Researcher: The target is a Sel1 repeat family protein from unclassified Acidobacteriota, possibly just one domain of it, and the binder is a nanobody.

Target sequence: MPAAEAPGQPSLSGNTSRQKTSLSAPQLWVLVQAGNSNAAAALAELYIKGDGVAQNCTQARLLLLVASEKGNAVAIKRLAELDKTGCPPN

Starting nanobody: QVQLVESGGGSVQPGGSLRLSCVVSGYTFSDYFIGWFRQVPGKGLEWVSGIFVDDGSTYYADSVKGRFTISQDNAKNTVYLQMNSLKPEDTAMYYCAARDASSTDVNYQDYWGKGTQVTVSS

Structure prediction before any mutation:
Amino acid sequence: MPAAEAPGQPSLSGNTSRQKTSLSAPQLWVLVQAGNSNAAAALAELYIKGDGVAQNCTQARLLLLVASEKGNAVAIKRLAELDKTGCPPN
Amino acid sequence: QVQLVESGGGSVQPGGSLRLSCVVSGYTFSDYFIGWFRQVPGKGLEWVSGIFVDDGSTYYADSVKGRFTISQDNAKNTVYLQMNSLKPEDTAMYYCAARDASSTDVNYQDYWGKGTQVTVSS
């Protein structure tokens, strides 16, 4: 079980995560279709920012809903924020 | 190494109550989102509830809102799930899981407990 790996050391968190290569929207869509809720949260952020895709907060919200229903922490918090404050201006 | 141990499962009649516990051991408890998930044999995993340890904010699946309450005792590194008004549909193996609250790494793997059985039947 990969979950038995080092505790408190997320593989891409902390100061090293600031420099890692981001996946593109097409790459993330492949992972979303495979059921990856982390990819859904990441892709939603691209749609919120309009980064590499046209801003689409309806699509972002749907992605966050799917990931939230799977218990994804980032998606849960981001969906609550989006529902409170709406999509930021592009 | 993060380890999670669930307890508090059992058999109860419809309308009854149970309180599940999840004791979390390991480094940096405050960095985690702790979630409860459940699974009926032959069915997929269903998220039930979660709590962000750092600010105490709580979230629930629609199917359990108003009946279940998640809470934490940080002195004991423990998360609780109070389950009231239990229905036969709540019968499942219940797992707690921990993950870094901020990670969107597509390869991130949650830490999981071994589960505790909840059975609701007359």
């Amino acid at each position: 079980m990969p979950a038995a790996e080092a505790p408190g050391q997320p593989s891409l968190s902390g100061n090293t995560s600031r420099q890692k290569t981001s996946l593109s929207a097409p790459q993330l869509w492949v992972l979303v279709q495979a059921g990856n809720s982390n990819a859904a949260a990441a892709l939603a952020e691209l749609y919120i920012k309009g980064d590499g895709v046209a801003q689409n907060c309806t699509q972002a919200r749907l992605l966050l809903l799917v990931a939230s229903e799977k218990g994804n922490a980032v998606a849960i918090k981001r969906l609550a924020e989006l529902d409170k404050t709406g999509c930021p201006p592009n | 190494q993060v380890q999670l141990v669930e307890s508090g499962g059992g058999s109860v009649q419809p309308g009854g109550s149970l309180r599940l516990s999840c004791v979390v051991s390991g480094y940096t408890f405050s960095d985690y989102f702790i979630g409860w998930f459940r699974q009926v044999p032959g069915k997929g995993l269903e998220w039930v509830s979660g709590i962000f340890v750092d600010d105490g904010s709580t979230y629930y699946a629609d199917s359990v809102k108003g009946r279940f309450t998640i809470s934490q005792d940080n002195a004991k590194n423990t998360v609780y799930l109070q389950m009231n008004s239990l229905k036969p549909e709540d019968t499942a193996m219940y797992y707690c899981a921990a993950r870094d609250a901020s990670s969107t790494d597509v390869n991130y793997q949650d830490y999981w407990g071994k589960g505790t059985q909840v059975t609701v039947s007359s």

Where is the site?

Modeller: Mainly on the target's helices and adjoining loops, around Asn36 to Ala42 and Ser68 to Ala80. Numbering runs sequentially along each chain, with no antibody scheme. All structures and binding changes here are computed predictions, not observations.

Researcher: Each mutant is built on the incumbent, the best design so far, and compared with it. The residues changed are the binder's, and those they touch are the target's. In CDR2, Tyr59 rests against the target's Ile76. Give me a call on leucine in place of Tyr59: keep, cut, or indifferent?

Modeller: Cut; predicted binding worsens sharply. The mutant finds no reliable placement. Leucine is hydrophobic, but may lack the reach and flat face that a ring offers Ile76.

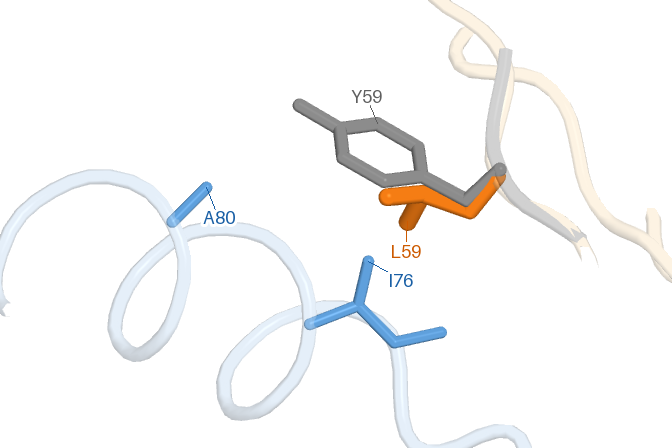
Leucine in place of Tyr59, overlaid on the incumbent's pose near Ile76 and Ala80, with the old side chain gray, the new orange and target residues blue. Here and below, any dashes link polar atoms that lie close in one sampled model; a bond that most other predictions lack is treated as absent in the text.

Researcher: Take phenylalanine in place of that same Tyr59, plus isoleucine in place of Tyr111, a CDR3 residue with no stable contact. Stronger or weaker?

Modeller: Stronger, as predicted, and this becomes the incumbent. The pose shifts, and Phe59 meets Ala80 as well as Ile76, while Ile111 makes no lasting contact. A ring without the hydroxyl may suit that nonpolar patch, though either change could be responsible.

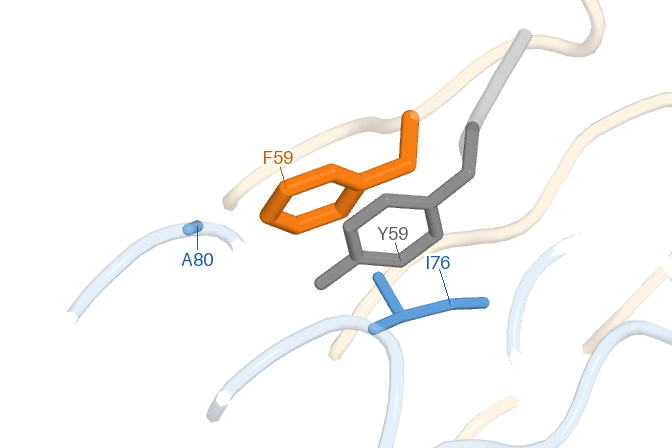
Phenylalanine in place of Tyr59, beside Ile76 and Ala80.

Researcher: In CDR3, Arg99 hydrogen-bonds to the target's Asn38 and touches Ala73, and Asp105 has a backbone hydrogen bond with Asn38. Would proline in place of Arg99 and serine in place of Asp105 hurt the grip?

Modeller: Yes, they would greatly weaken modelled binding, leaving no dependable pose. Proline cannot donate arginine's hydrogen bond and constrains the backbone, a plausible cause, but the serine may contribute.

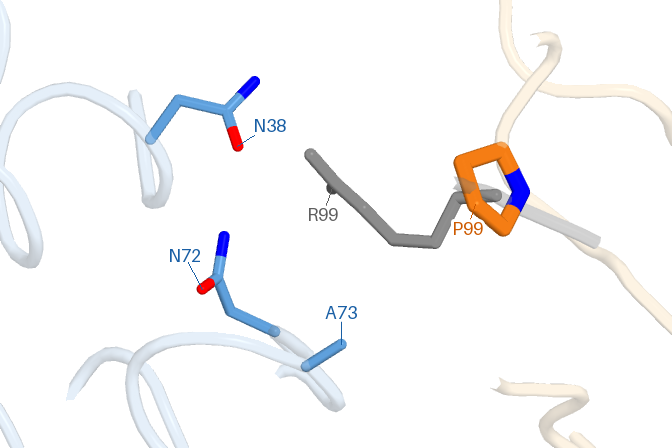
Proline in place of Arg99, overlaid on the incumbent's pose near Asn38, Asn72 and Ala73.

Researcher: Phe59 covers Ile76 and Ala80, and Ser103 in CDR3 grazes Val74. Your call on tyrosine in place of both Phe59 and Ser103?

Modeller: Cut; computed binding falls steeply. Tyr59 holds Ile76 but loses Ala80, Tyr103 still only grazes Val74, and the binder's Trp112 picks up the target's Pro2. That fits a preference for phenylalanine at 59, without isolating it.

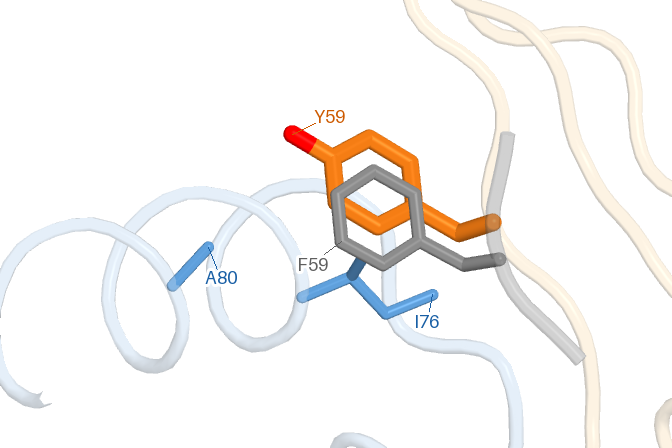
Tyrosine in place of Phe59, beside Ile76 and Ala80.

Researcher: Phe33 in CDR1 lies against Ala73 and Ile76, while Asn107 in CDR3 has no regular partner. With tyrosine in place of Phe33 and methionine in place of Asn107, is the binder stronger or weaker?

Modeller: Stronger in the prediction, so both carry forward. Tyr33 keeps the same partners, and Met107 finds no steady one. The binder's Val106 now leans on the target's Asn38, while Asp105 loses its backbone bond there. These contacts don't clearly explain the gain or say which change brings it.

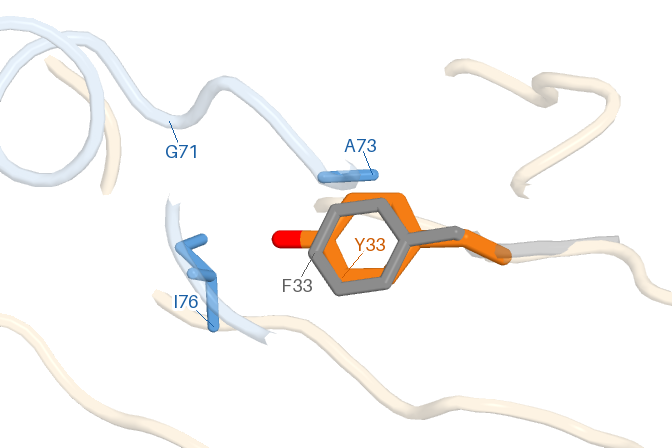
Tyrosine in place of Phe33, near Gly71, Ala73 and Ile76.

Researcher: Phe52 in CDR2 spans the target's Ala73, Ile76 and Lys77. Would leucine in place of Phe52 hurt the grip?

Modeller: Yes, predicted binding weakens severely. The pose moves, and Leu52 retains only Lys77. The broad ring apparently bridges this helix surface in a way that a smaller, branched side chain cannot.

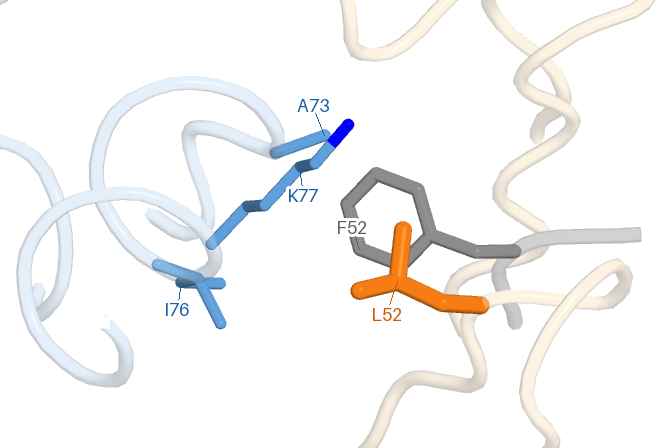
Leucine in place of Phe52, near Ala73, Ile76 and Lys77.

Researcher: Tyr33 and Phe52 both touch Ala73 and Ile76. Keep, cut, or indifferent on threonine in place of Tyr33 with glutamine in place of Phe52?

Modeller: Cut; modelled binding is far worse, with no trustworthy pose. Replacing both rings with smaller polar groups probably leaves that nonpolar patch poorly covered.

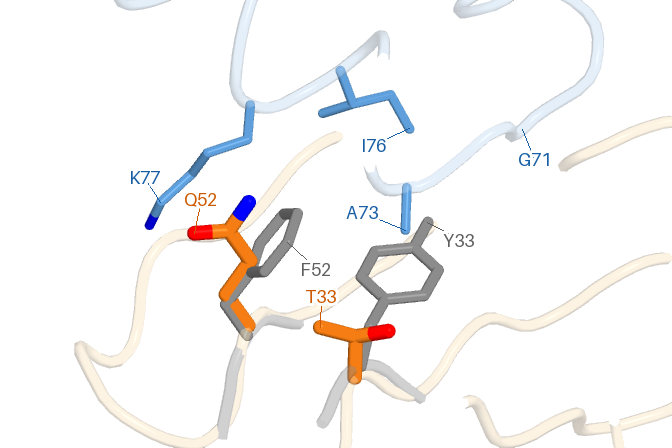
Threonine in place of Tyr33 and glutamine in place of Phe52, overlaid on the incumbent's pose near Ala73, Ile76 and Lys77.

Researcher: What about asparagine in place of Phe52, on that same patch, with tyrosine in place of Ala101, a CDR3 residue that just brushes Val74? Stronger or weaker?

Modeller: Much weaker by prediction, and the complex is uncertain. Given the leucine result, losing the ring at 52 could be enough, so this says little about Tyr101.

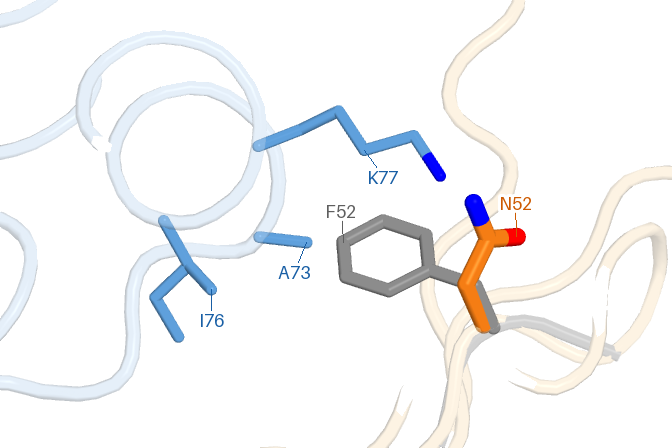
Asparagine in place of Phe52, overlaid on the incumbent's pose near Ala73, Ile76 and Lys77.

Researcher: Ser57 in CDR2 skims Lys77. Val106 in CDR3 nestles against Asn38 and Ala39, its backbone hydrogen-bonded to Asn36 and Asn38. Would tryptophan in place of Ser57 and leucine in place of Val106 hurt?

Modeller: Yes, expected binding drops heavily, and no convincing pose emerges. Both side chains grow, so crowding at either position is possible.

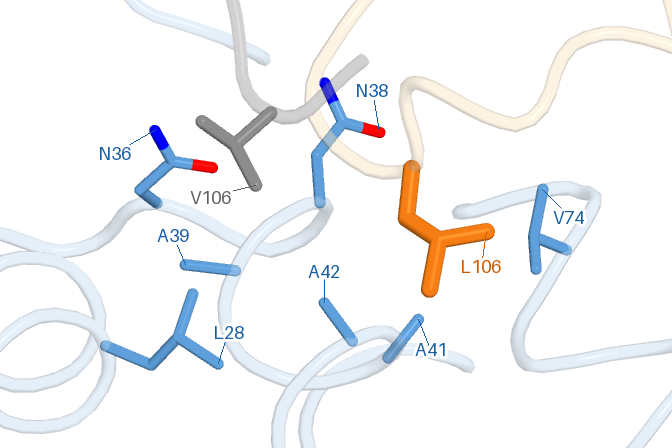
Leucine in place of Val106, overlaid on the incumbent's pose near Asn36, Asn38 and Ala39.

Researcher: Gln109 in CDR3 has no consistent contact with the target. Your call on methionine in place of Gln109?

Modeller: Cut; predicted binding worsens greatly, and the binder has no clear placement. The contacts don't explain it. Glutamine may help shape the loop.

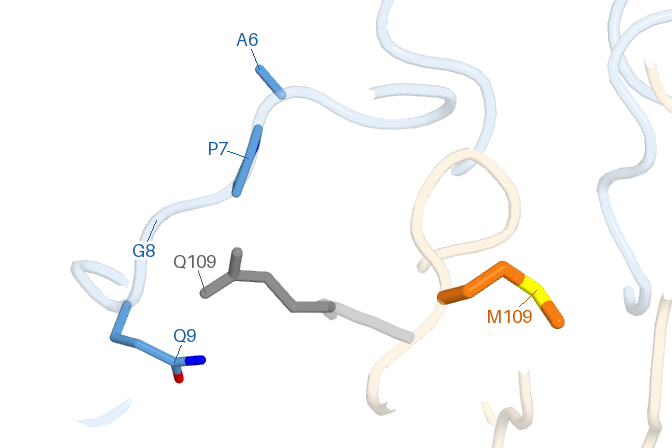
Methionine in place of Gln109, overlaid on the incumbent's pose near the target's Ala6 to Gln9.

Researcher: Ala101 only brushes the target's Val74. Would methionine in place of Ala101 make a stronger or weaker binder?

Modeller: Stronger, as modelled, and it is the new incumbent. The pose adjusts, and Met101 lies across Ala73, Val74 and Lys77. Its long, flexible side chain probably fills space that alanine leaves empty, meeting the nonpolar stem of the lysine. This change comes alone, so it earns the credit.

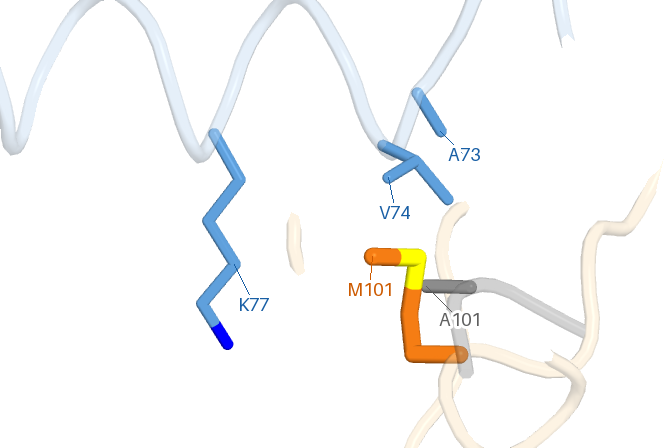
Methionine in place of Ala101, beside Ala73, Val74 and Lys77.

Researcher: Asp105 now lightly touches Gln19 and Asn38, and Val106 still sits on Asn38 and Ala39. Would asparagine in place of Asp105 and threonine in place of Val106 hurt the grip?

Modeller: Yes, computed binding suffers badly, with no settled pose. Threonine has valine's shape but swaps a methyl for a hydroxyl, which may be costly to bury. Losing the charge at 105 could also matter.

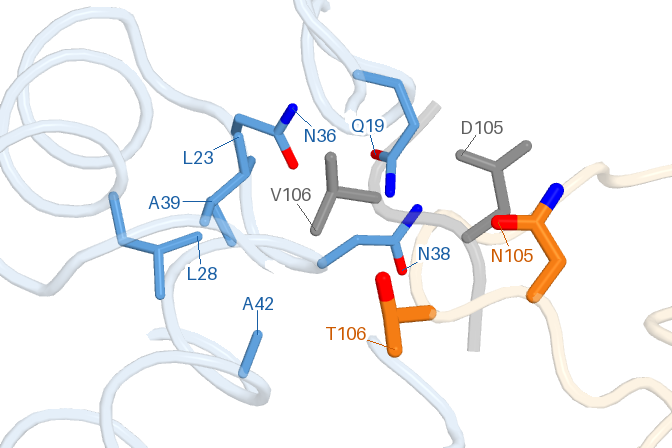
Asparagine in place of Asp105 and threonine in place of Val106, overlaid on the incumbent's pose near Gln19, Asn38 and Ala39.

Researcher: Tyr33 now rests on Ala73 alone, and Arg99 still meets Asn38 and Ala73. Keep, cut, or indifferent on isoleucine in place of Tyr33 with tyrosine in place of Arg99?

Modeller: Cut; predicted binding is much poorer, and the pose is unresolved. A ring disappears at 33, and tyrosine is unlikely to reproduce arginine's bond to Asn38. Either loss might account for it.

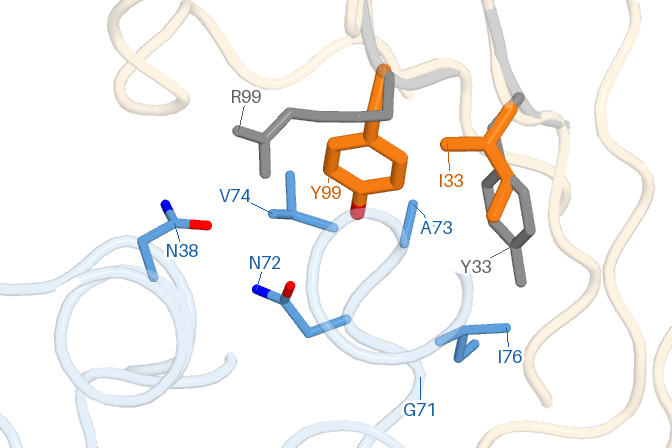
Isoleucine in place of Tyr33 and tyrosine in place of Arg99, overlaid on the incumbent's pose near Asn38, Ala73 and Ile76.

Researcher: Ser30 in CDR1 has no lasting target contact. With aspartate in place of Ser30, stronger or weaker?

Modeller: Neither; predicted binding is comparable, and the incumbent stays. Asp30 also lacks a partner, so its charge presumably faces solvent.

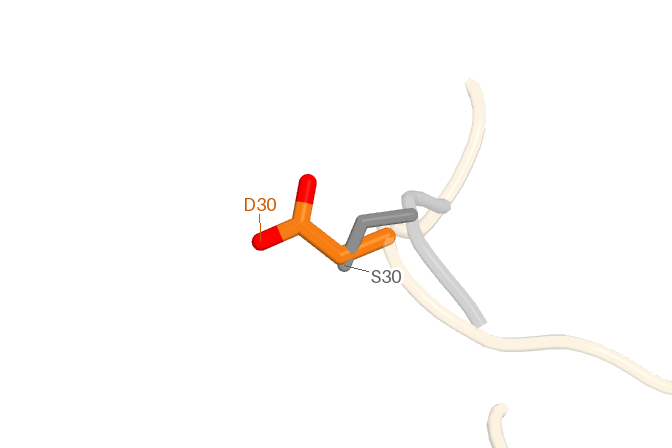
Aspartate in place of Ser30, with no target residue close enough to draw.

Researcher: Would serine in place of Val106, by itself, hurt the grip? The valine has its backbone bonds to Asn36 and Asn38 and its fit against Asn38 and Ala39.

Modeller: Yes, modelled binding weakens drastically, and no credible pose remains. Serine could make the same backbone bonds, so valine's side chain seems to matter. Its branched, nonpolar shape may both fit the surface and position the backbone.

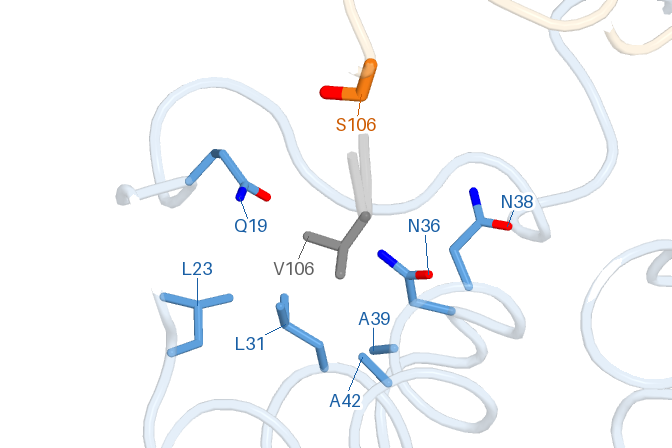
Serine in place of Val106, overlaid on the incumbent's pose near Asn36, Asn38 and Ala39.

Researcher: Asp54 in CDR2 makes no regular contact. Your call on tryptophan in place of Asp54?

Modeller: Cut; predicted binding declines sharply. Trp54 reaches the target's Lys77, but the pose shifts and the binder's Phe52 loses Ala73. The bulky ring seems to gain its contact at the expense of a more useful one.

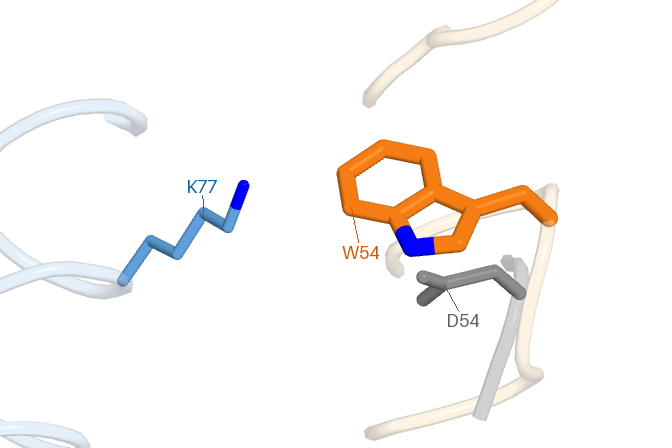
Tryptophan in place of Asp54, beside Lys77.

Researcher: Met107 lightly touches the target's Gln19 and Asn36. With tyrosine in place of Met107, stronger or weaker?

Modeller: Neither; computed binding is about level, so methionine stays. The pose moves, and Tyr107 skims Gln9, Pro10 and Leu31. Trading one set of glancing contacts for another apparently matters little.

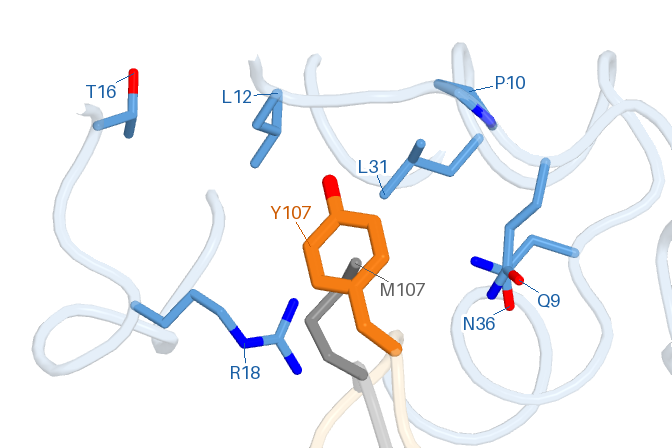
Tyrosine in place of Met107, near Gln9, Pro10, Leu31 and Asn36.

Researcher: Arg99 and Val106 both hydrogen-bond to the target's Asn38. Would tyrosine in place of Arg99 with serine in place of Val106 hurt?

Modeller: Yes, expected binding is far weaker, without a reliable pose. Ser106 does that alone, so we learn only that Tyr99 doesn't rescue it.

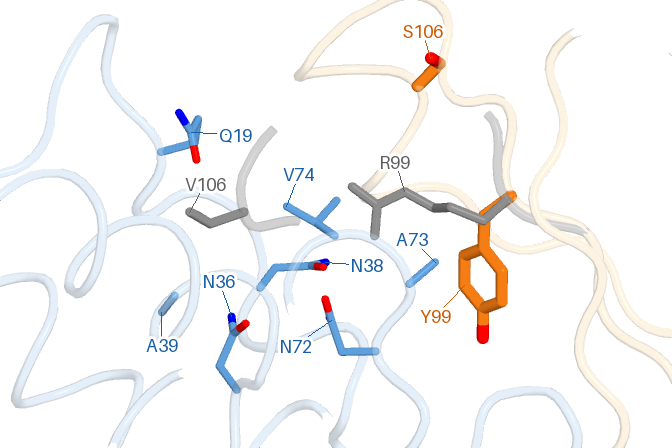
Tyrosine in place of Arg99 and serine in place of Val106, overlaid on the incumbent's pose near Asn36, Asn38 and Ala73.

Researcher: Tyr33 touches Ala73, and Gln109 has no steady partner. Keep, cut, or indifferent on glycine in place of Tyr33 with histidine in place of Gln109?

Modeller: Cut; predicted binding worsens greatly, and the placement is uncertain. Glycine removes the ring over Ala73, but position 109 is sensitive by itself, so either change could be the cause.

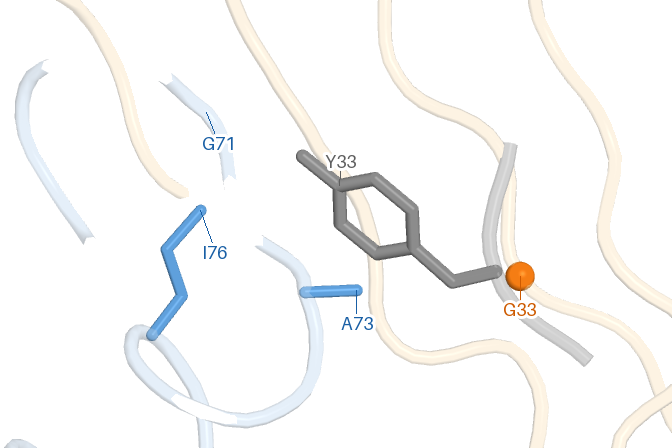
Glycine in place of Tyr33, overlaid on the incumbent's pose near Gly71, Ala73 and Ile76.

Researcher: Which design comes out best overall?

Modeller: The incumbent carrying Tyr33, Phe59, Met101, Met107 and Ile111. It is predicted to bind far better than the start, and its modelled interface is confident.

Final sequence: QVQLVESGGGSVQPGGSLRLSCVVSGYTFSDYYIGWFRQVPGKGLEWVSGIFVDDGSTFYADSVKGRFTISQDNAKNTVYLQMNSLKPEDTAMYYCAARDMSSTDVMYQDIWGKGTQVTVSS

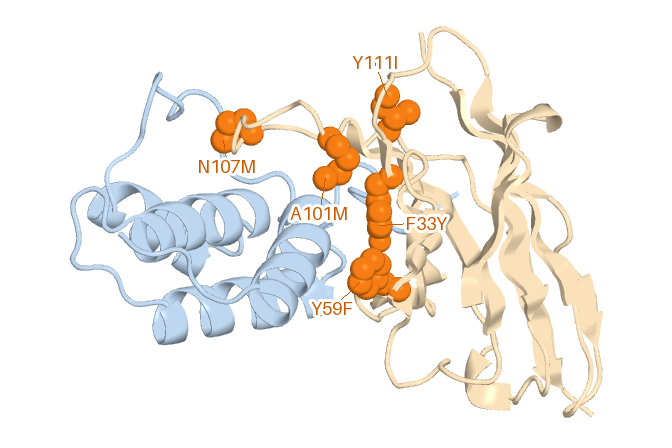
The final complex, with the target pale blue, the binder pale orange and side chains that differ from the start as orange spheres.

Researcher: So what does this target want from a binder?

Modeller: The predictions favor aromatic and nonpolar cover over the target's Gly71 to Ala80. On the binder, that means phenylalanine at 52, phenylalanine at 59 reaching Ile76 and Ala80, and flexible methionine at 101 across Ala73, Val74 and Lys77. A ring at 33 also looks useful, though that position never changes alone. The framework's Phe37 and Trp47, both unvaried, cover Gly71.

The target's Asn38 is the polar focus, hydrogen-bonded to the binder's Arg99 and the backbones of Val106 and Tyr108. The predictions favor keeping valine at 106 and, less certainly, arginine at 99. The binder's positions 30 and 107 tolerate the single changes tried. Avoid losing the rings at 52 and 59, putting a small polar residue at 106, or adding tryptophan's bulk at 54, and don't assume that a residue without contacts, such as Gln109, is free to change.